A nanobody against a mycobacterial DUF3060 protein

A tryptophan set in a loop, beside strands bearing threonines and aspartates, was the most distinctive residue of this site. The target was a DUF3060 domain-containing protein from Mycobacteriaceae, and the binder was a nanobody of 115 residues.

Target sequence: MNWTTVAGALATCVVTIAVTPAAPPPAAHAKNGDTHVTGQGLEQTLDCNESTLIVNGTSNIVTAKGTCWAVTVMGSSNTVVADTVVNDITVYGWDATVFYKNGDPFIWDRGRELGMVNRIQRVGP

Starting nanobody: EVQLVESGGGLVQTGDSLRLSCAASGSIDSFRAIAWFRQAPGKQRELVARVRSDGSTYYADFAKVRFTISRDTAKQTVYLQMSSLRPEDTAVYYCAVRGEFSSYWGQGTQVTVSS

Structure prediction before any mutation:
Amino acid sequence: MNWTTVAGALATCVVTIAVTPAAPPPAAHAKNGDTHVTGQGLEQTLDCNESTLIVNGTSNIVTAKGTCWAVTVMGSSNTVVADTVVNDITVYGWDATVFYKNGDPFIWDRGRELGMVNRIQRVGP
Amino acid sequence: EVQLVESGGGLVQTGDSLRLSCAASGSIDSFRAIAWFRQAPGKQRELVARVRSDGSTYYADFAKVRFTISRDTAKQTVYLQMSSLRPEDTAVYYCAVRGEFSSYWGQGTQVTVSS
């Protein structure tokens, strides 16, 4: 049984039922709040817009433009490429890759505390 | 769930000082960082200052000299001391905290600086 709630789609429109209203208010309000990417094999480019970017699931690739307040990566084999991260980059999973170009974030590799390997690296300005 | 309430905003004159307060419904020691953001009419929200749990601070360039962020754990309150205010500092100021997984935001307090 796949827990890819990738189909968080279910929450988005369809599953439990599809659709109707109890799903999120179609939240066009990622501005200033959390931005969530959860799935399997998703590939997304987004404007972080000062939010906390939270990536969970497996093998997702997220390109985060603009400025992120923070980045949190869970799950496995997720990749984040961010322009700017201000406060922190925190990784709880394994085999994650987080590249960032600007900012002076605190790096918190919590997976490494459990023997997991992650790559969190500043890349060229 | 964390609730944050900002206060201390108002109408002031260029050159004045003002201290904003952010009261939290929980222990501010448990958050990784606490920050002030601001949003002027027609602009995107921007970071003003943040303080981490280890005491380290960060300030945006426009704030480095004129603003100071601080916290009072006994009162569960975070402050933004603003000095030498200018009309371009006019904005709604938001308090935000960074928890372990998410961030939480207050409703904002208006600061208006007249020339």

Every structure and outcome here was a model's prediction, and none was checked by experiment. Residues were numbered sequentially along each chain, without an antibody numbering scheme. Each variant was built on the best design so far, the current lead, and compared with it. The starting nanobody had no reliable placement on the target, so its residues had no assignable contacts.

The first variant carried S103->G in the binder's CDR3, where the serine had no known partner. The swap was predicted to be harmful. The nanobody remained unplaced, leaving no contacts to explain the result.

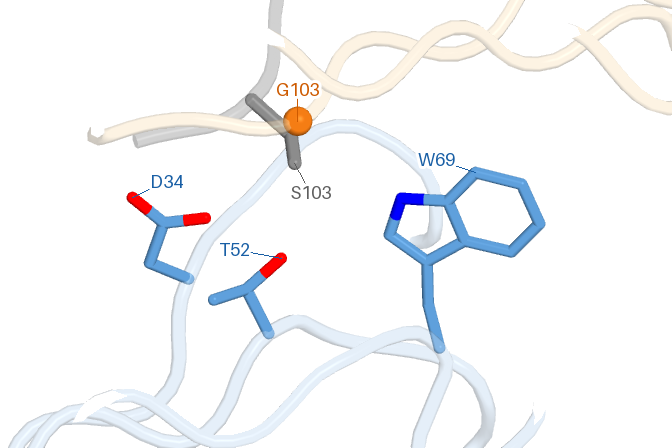
The S103->G swap near target D34, T52 and W69, with the old side chain in gray, the new one in orange and target residues in blue. Only one of the repeated predictions is pictured each time, with dashes for its possible hydrogen bonds; some don't hold up in repeat predictions, and the text doesn't count them.

R32->L replaced a CDR1 arginine, also without an assigned contact, with a hydrophobic side chain. It too was predicted to be harmful, and the model still found no dependable pose.

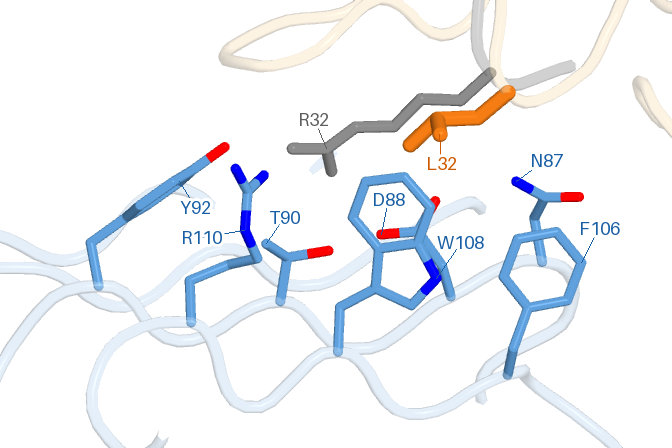
R32->L with target D88, Y92, F106 and W108.

S103->L returned to the CDR3 serine with a larger, nonpolar residue. The prediction was harmful, again with no settled interface to suggest why.

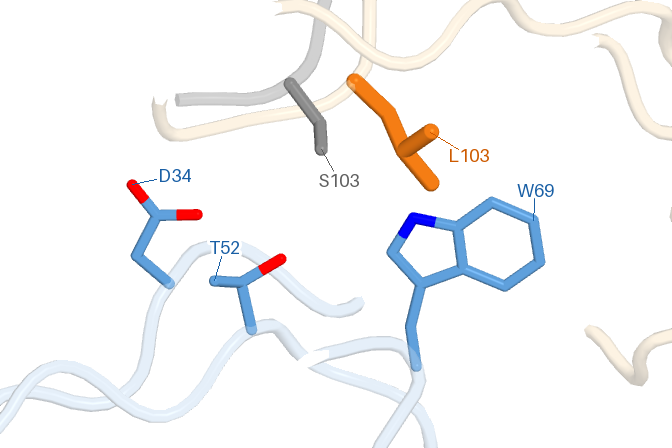
S103->L with target D34, T52 and W69.

Next door, S102->N exchanged another serine of unknown contacts for a somewhat larger polar residue. This was predicted to be harmless but no improvement. The nanobody stayed unplaced, and the swap was not kept.

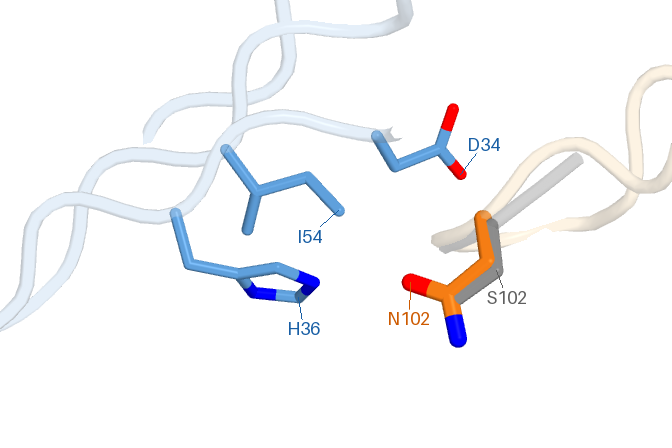
S102->N with target D34, H36 and I54.

R98->N and E100->M together removed a positive and a negative charge from CDR3, neither with an established partner. The pair was predicted to be harmful. No reliable pose emerged, and this variant alone could not apportion the blame.

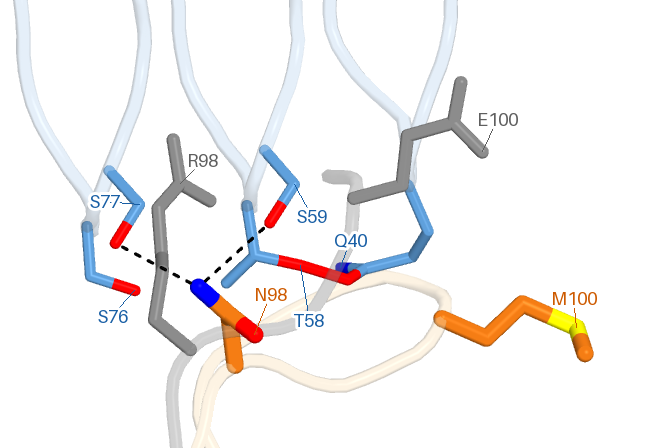
R98->N and E100->M in superimposed designs, with target Q40, T58, S59, S76 and S77.

S103->P put a backbone-restricting ring in place of the CDR3 serine. It was predicted to be harmful and left the placement unresolved.

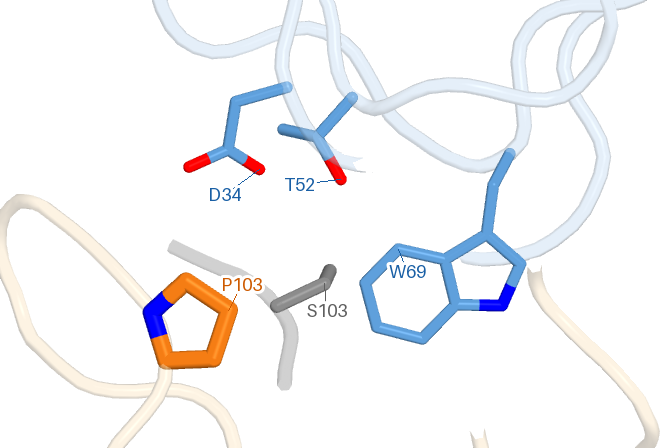
S103->P with target D34, T52 and W69.

S103->R offered a long, positive side chain at the same position. This also came out as harmful in the prediction, with no trustworthy pose. Serine had thus fared better than glycine, leucine, proline and arginine, for reasons the models did not reveal.

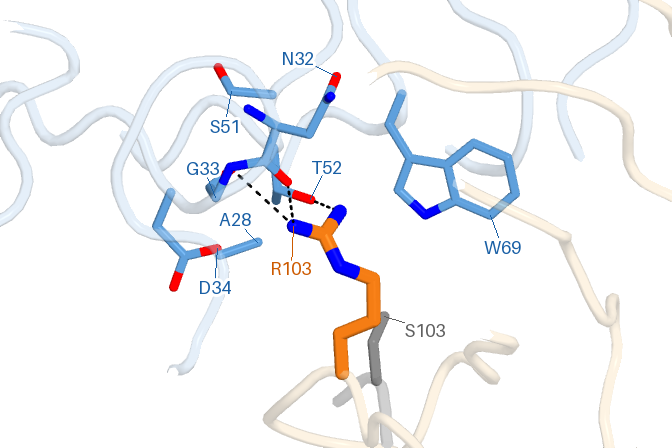
S103->R in superimposed designs, with target N32, D34, T52 and W69.

A33->V enlarged a CDR1 alanine that had no assigned contact. The added bulk was predicted to be harmful, and the binder's position remained uncertain.

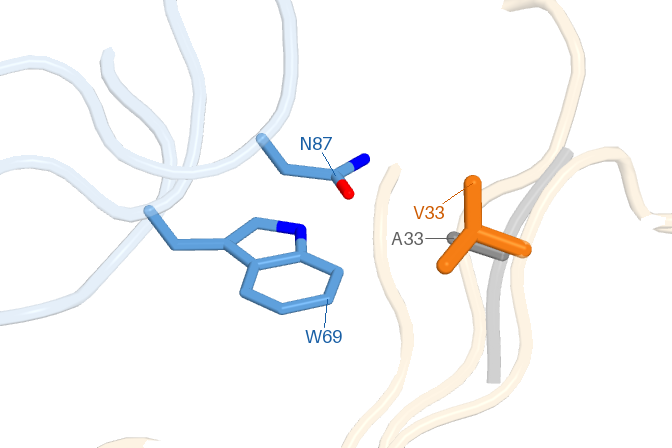
A33->V with target W69 and N87.

R98->N was then made alone, still without a known partner for the arginine. It was predicted to be harmful and yielded no firm pose. Replacing this arginine was therefore enough for a setback without any swap at binder position 100.

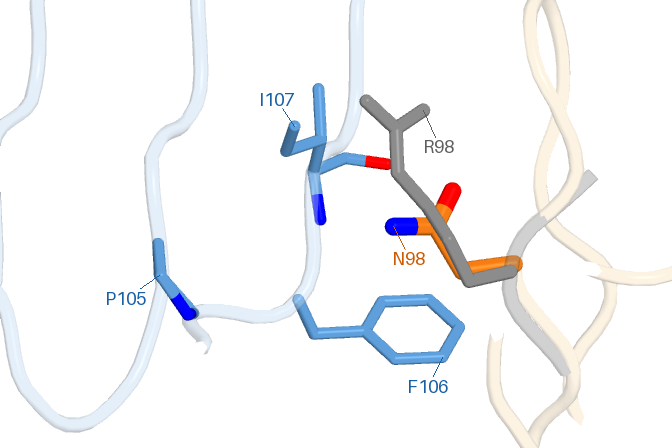
R98->N in superimposed designs, with target P105, F106 and I107.

A33->G stripped the methyl group from the CDR1 alanine. The swap was predicted to be helpful, and this variant became the current lead. The nanobody now had a credible pose, with its G33 just grazing target W69 and N87. Since valine had done worse than alanine and glycine better, there was probably little room for a side chain here, although extra backbone freedom could also have mattered.

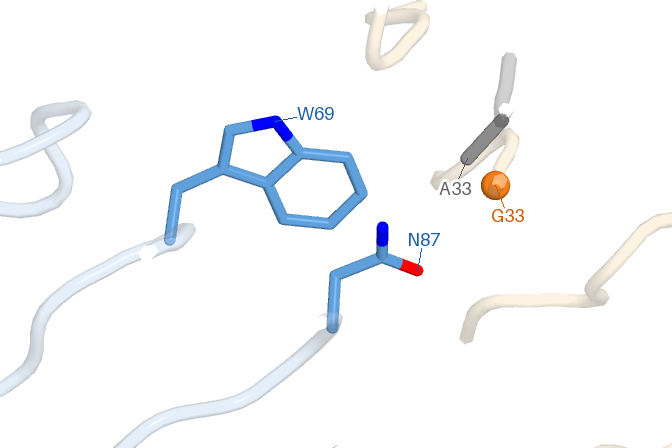
A33->G with target W69 and N87.

F101->M changed a CDR3 phenylalanine that rested against target Y92. It was predicted to be harmless, with no real gain, and was not carried forward. Methionine kept the Y92 contact and also reached target M74, suggesting that this patch accepted a nonpolar side chain without needing a ring.

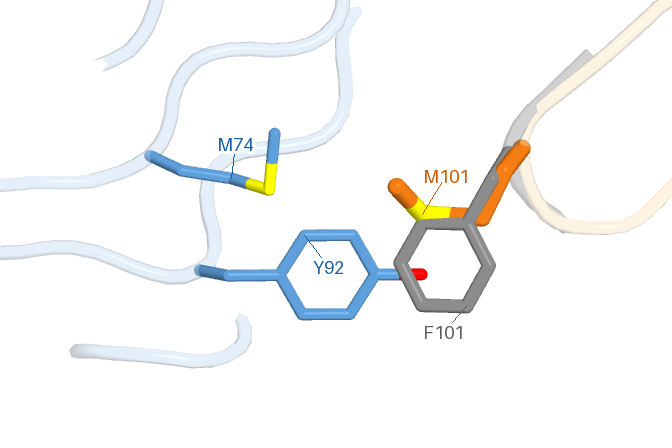
F101->M with target M74 and Y92.

R98->V and Y104->F were made together in CDR3. In the current lead, R98 lay against target A70 and D88, hydrogen-bonded to T72 and formed a salt bridge with D88, while binder Y104 only brushed target N32. The combination was predicted to be harmful, and the pose was no longer reliable. Valine could supply neither the charge nor the hydrogen bond, which made it the likelier cause, but the two swaps were not separated.

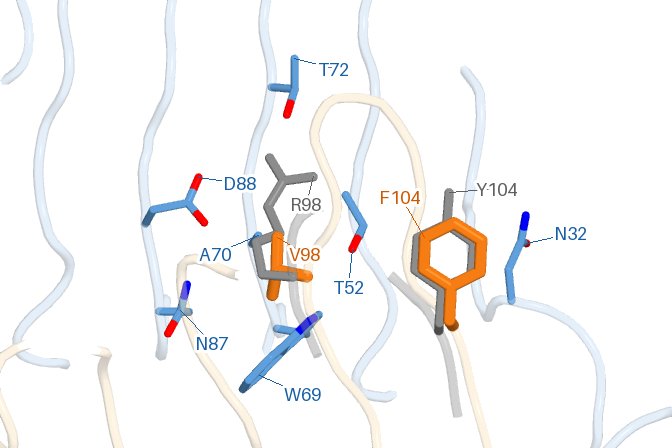
R98->V and Y104->F with target N32, W69, A70, T72 and D88.

Another pair combined R32->P in CDR1 with F101->L in CDR3. The arginine had leaned on target W108, and the phenylalanine on target Y92. Together they were predicted to be helpful, and both entered the current lead. P32 sat against target F106, and L101 held on to Y92. Elsewhere, binder L47 met target E50 and binder R50 met target V86, while binder R52 lost a hydrogen bond to the backbone of target N87. Proline may have steadied CDR1 while giving the aromatic F106 a nonpolar partner, but neither swap could be credited alone.

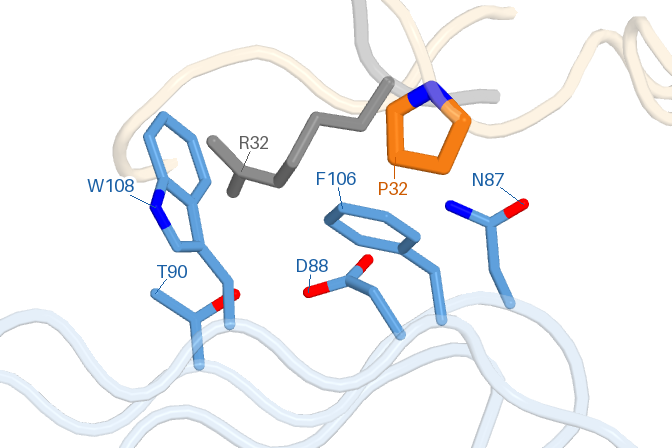
R32->P with target D88, F106 and W108.

R98->Y put an aromatic ring in place of the arginine, which still touched target A70, hydrogen-bonded to T72 and paired with D88. This was predicted to be very harmful, and the model lost its dependable pose. Like asparagine and valine, tyrosine lacked a positive charge, so the position probably needed a long, cationic side chain able to reach a target aspartate.

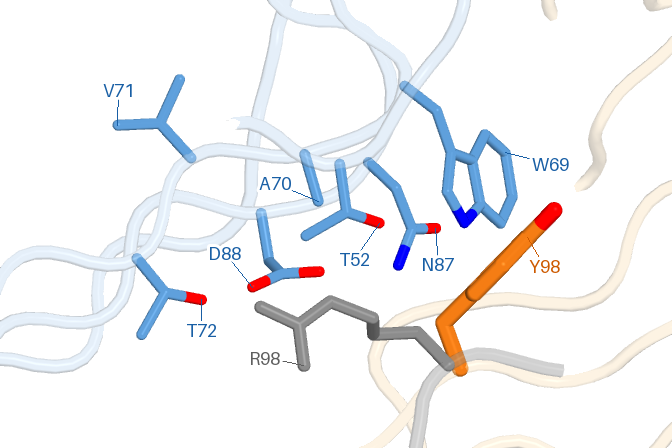
R98->Y laid onto the earlier design's pose, with target W69, A70, T72 and D88.

G99->L added a side chain at a CDR3 glycine with no lasting target contact. The prediction was strongly helpful, and the variant took over as the current lead. Yet leucine made no persistent contact either, and binder L47 lost its contact with target E50. The contacts did not explain the gain; one possibility was that leucine narrowed the range of shapes open to the loop.

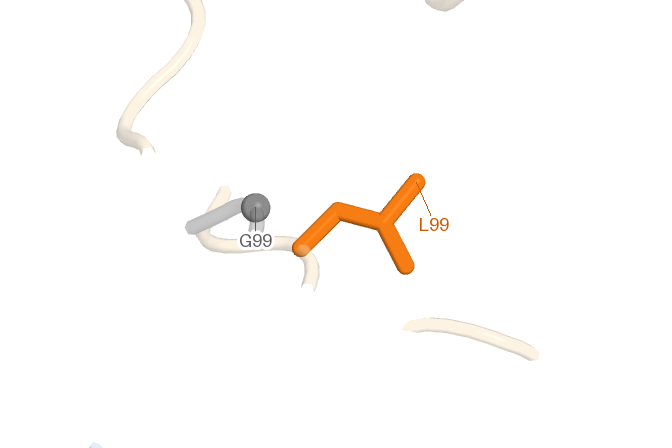
G99->L, with no target residue close enough to be drawn.

S53->N altered a CDR2 serine that had no consistent contact with the target. It was predicted to be harmless and made little difference, so serine stayed. Asparagine found no partner either, as expected for a position outside the interface.

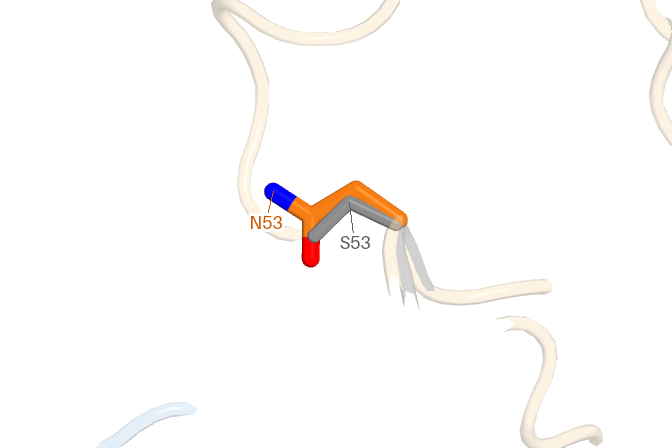
S53->N in superimposed designs, with no target residue near enough to show.

R52->N shortened the neighboring CDR2 arginine, which formed a salt bridge with target D104 and a hydrogen bond to its backbone. The swap was predicted to be severely harmful, leaving no credible placement. Asparagine, short and neutral, presumably could not maintain this hold on the target loop.

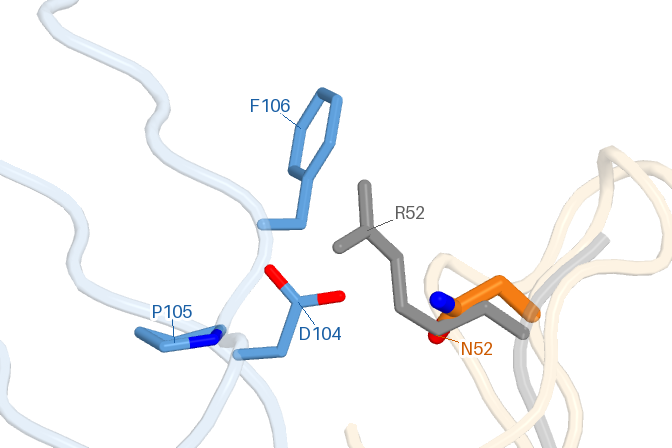
R52->N with target D104, P105 and F106.

E100->G removed an acidic CDR3 side chain that had no stable target contact. This was predicted to be helpful and gave a new current lead. The pose shifted, and the backbone of G100 hydrogen-bonded to target T72, D88 and T90. Binder R98 left target A70 and its hydrogen bond with T72, gaining a salt bridge with D34 and a hydrogen bond to T52. Binder L47 regained target E50, while binder Y58 lost target T84. Glycine probably let the loop lie close against the strands, and removing a negative charge near D88 may also have eased the approach.

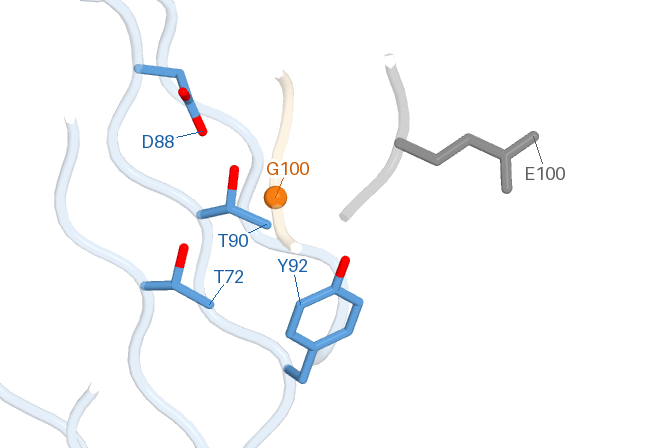
E100->G in superimposed designs, with target T72, D88, T90 and Y92.

A96->I enlarged an alanine at the base of CDR3 that lay against target W69. It was predicted to be harmless, without a clear benefit, and was not kept. Isoleucine still touched W69, and binder L47 and R50 now did too, but binder W105 lost its contact with that ring. The extra bulk seemed to rearrange the packing without improving it.

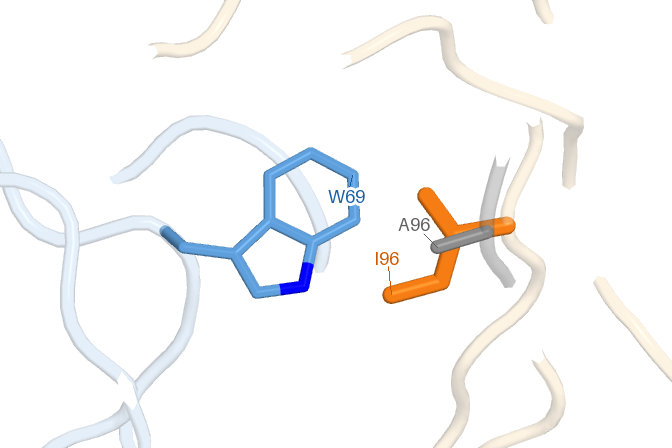
A96->I with target W69.

The best design overall carried R32->P, A33->G, G99->L, E100->G and F101->L. It was predicted to be far better than the starting nanobody, and its interface was modelled with confidence.

Final nanobody: EVQLVESGGGLVQTGDSLRLSCAASGSIDSFPGIAWFRQAPGKQRELVARVRSDGSTYYADFAKVRFTISRDTAKQTVYLQMSSLRPEDTAVYYCAVRLGLSSYWGQGTQVTVSS

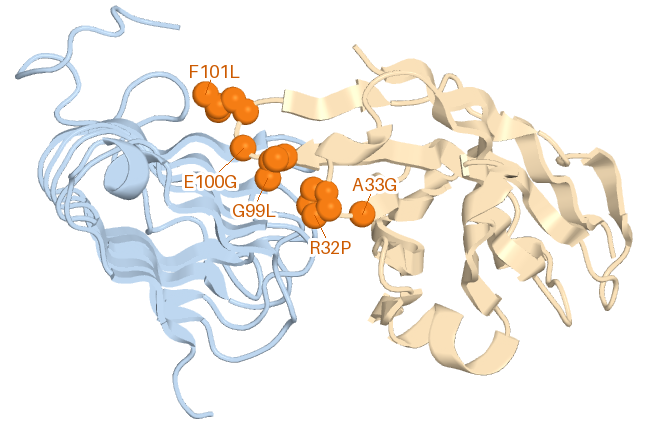
The whole final complex, with the target in pale blue, the binder in pale orange and side chains that differ from the start as orange spheres.

Taken together, the predictions favored a nonpolar surround for target W69, supplied by binder F37, A96, R98's long side chain and W105, with no benefit from enlarging A96. Nonpolar side chains also suited the target's other hydrophobic patches. In the final pose, binder P32 met target F106, L99 had come to rest on D88, F106 and W108, and L101 lay against T72, M74 and Y92, with a backbone hydrogen bond to Y92. Binder L47, R50 and Y58 covered target V86. The framework added hydrogen bonds from Q44 to target N49 and from the backbones of R45 and L47 to target N32 and E50, respectively, though these residues were never varied.

The predictions also favored arginine at binder positions 52 and 98, paired in the final design with target D104 and D34, respectively, and glycine at 33 and 100, where the binder apparently needed to approach closely. They argued against replacing either arginine with a neutral residue, adding bulk at 33, keeping glycine at 99 or glutamate at 100 and, on the weaker evidence of unplaced designs, changing binder S103.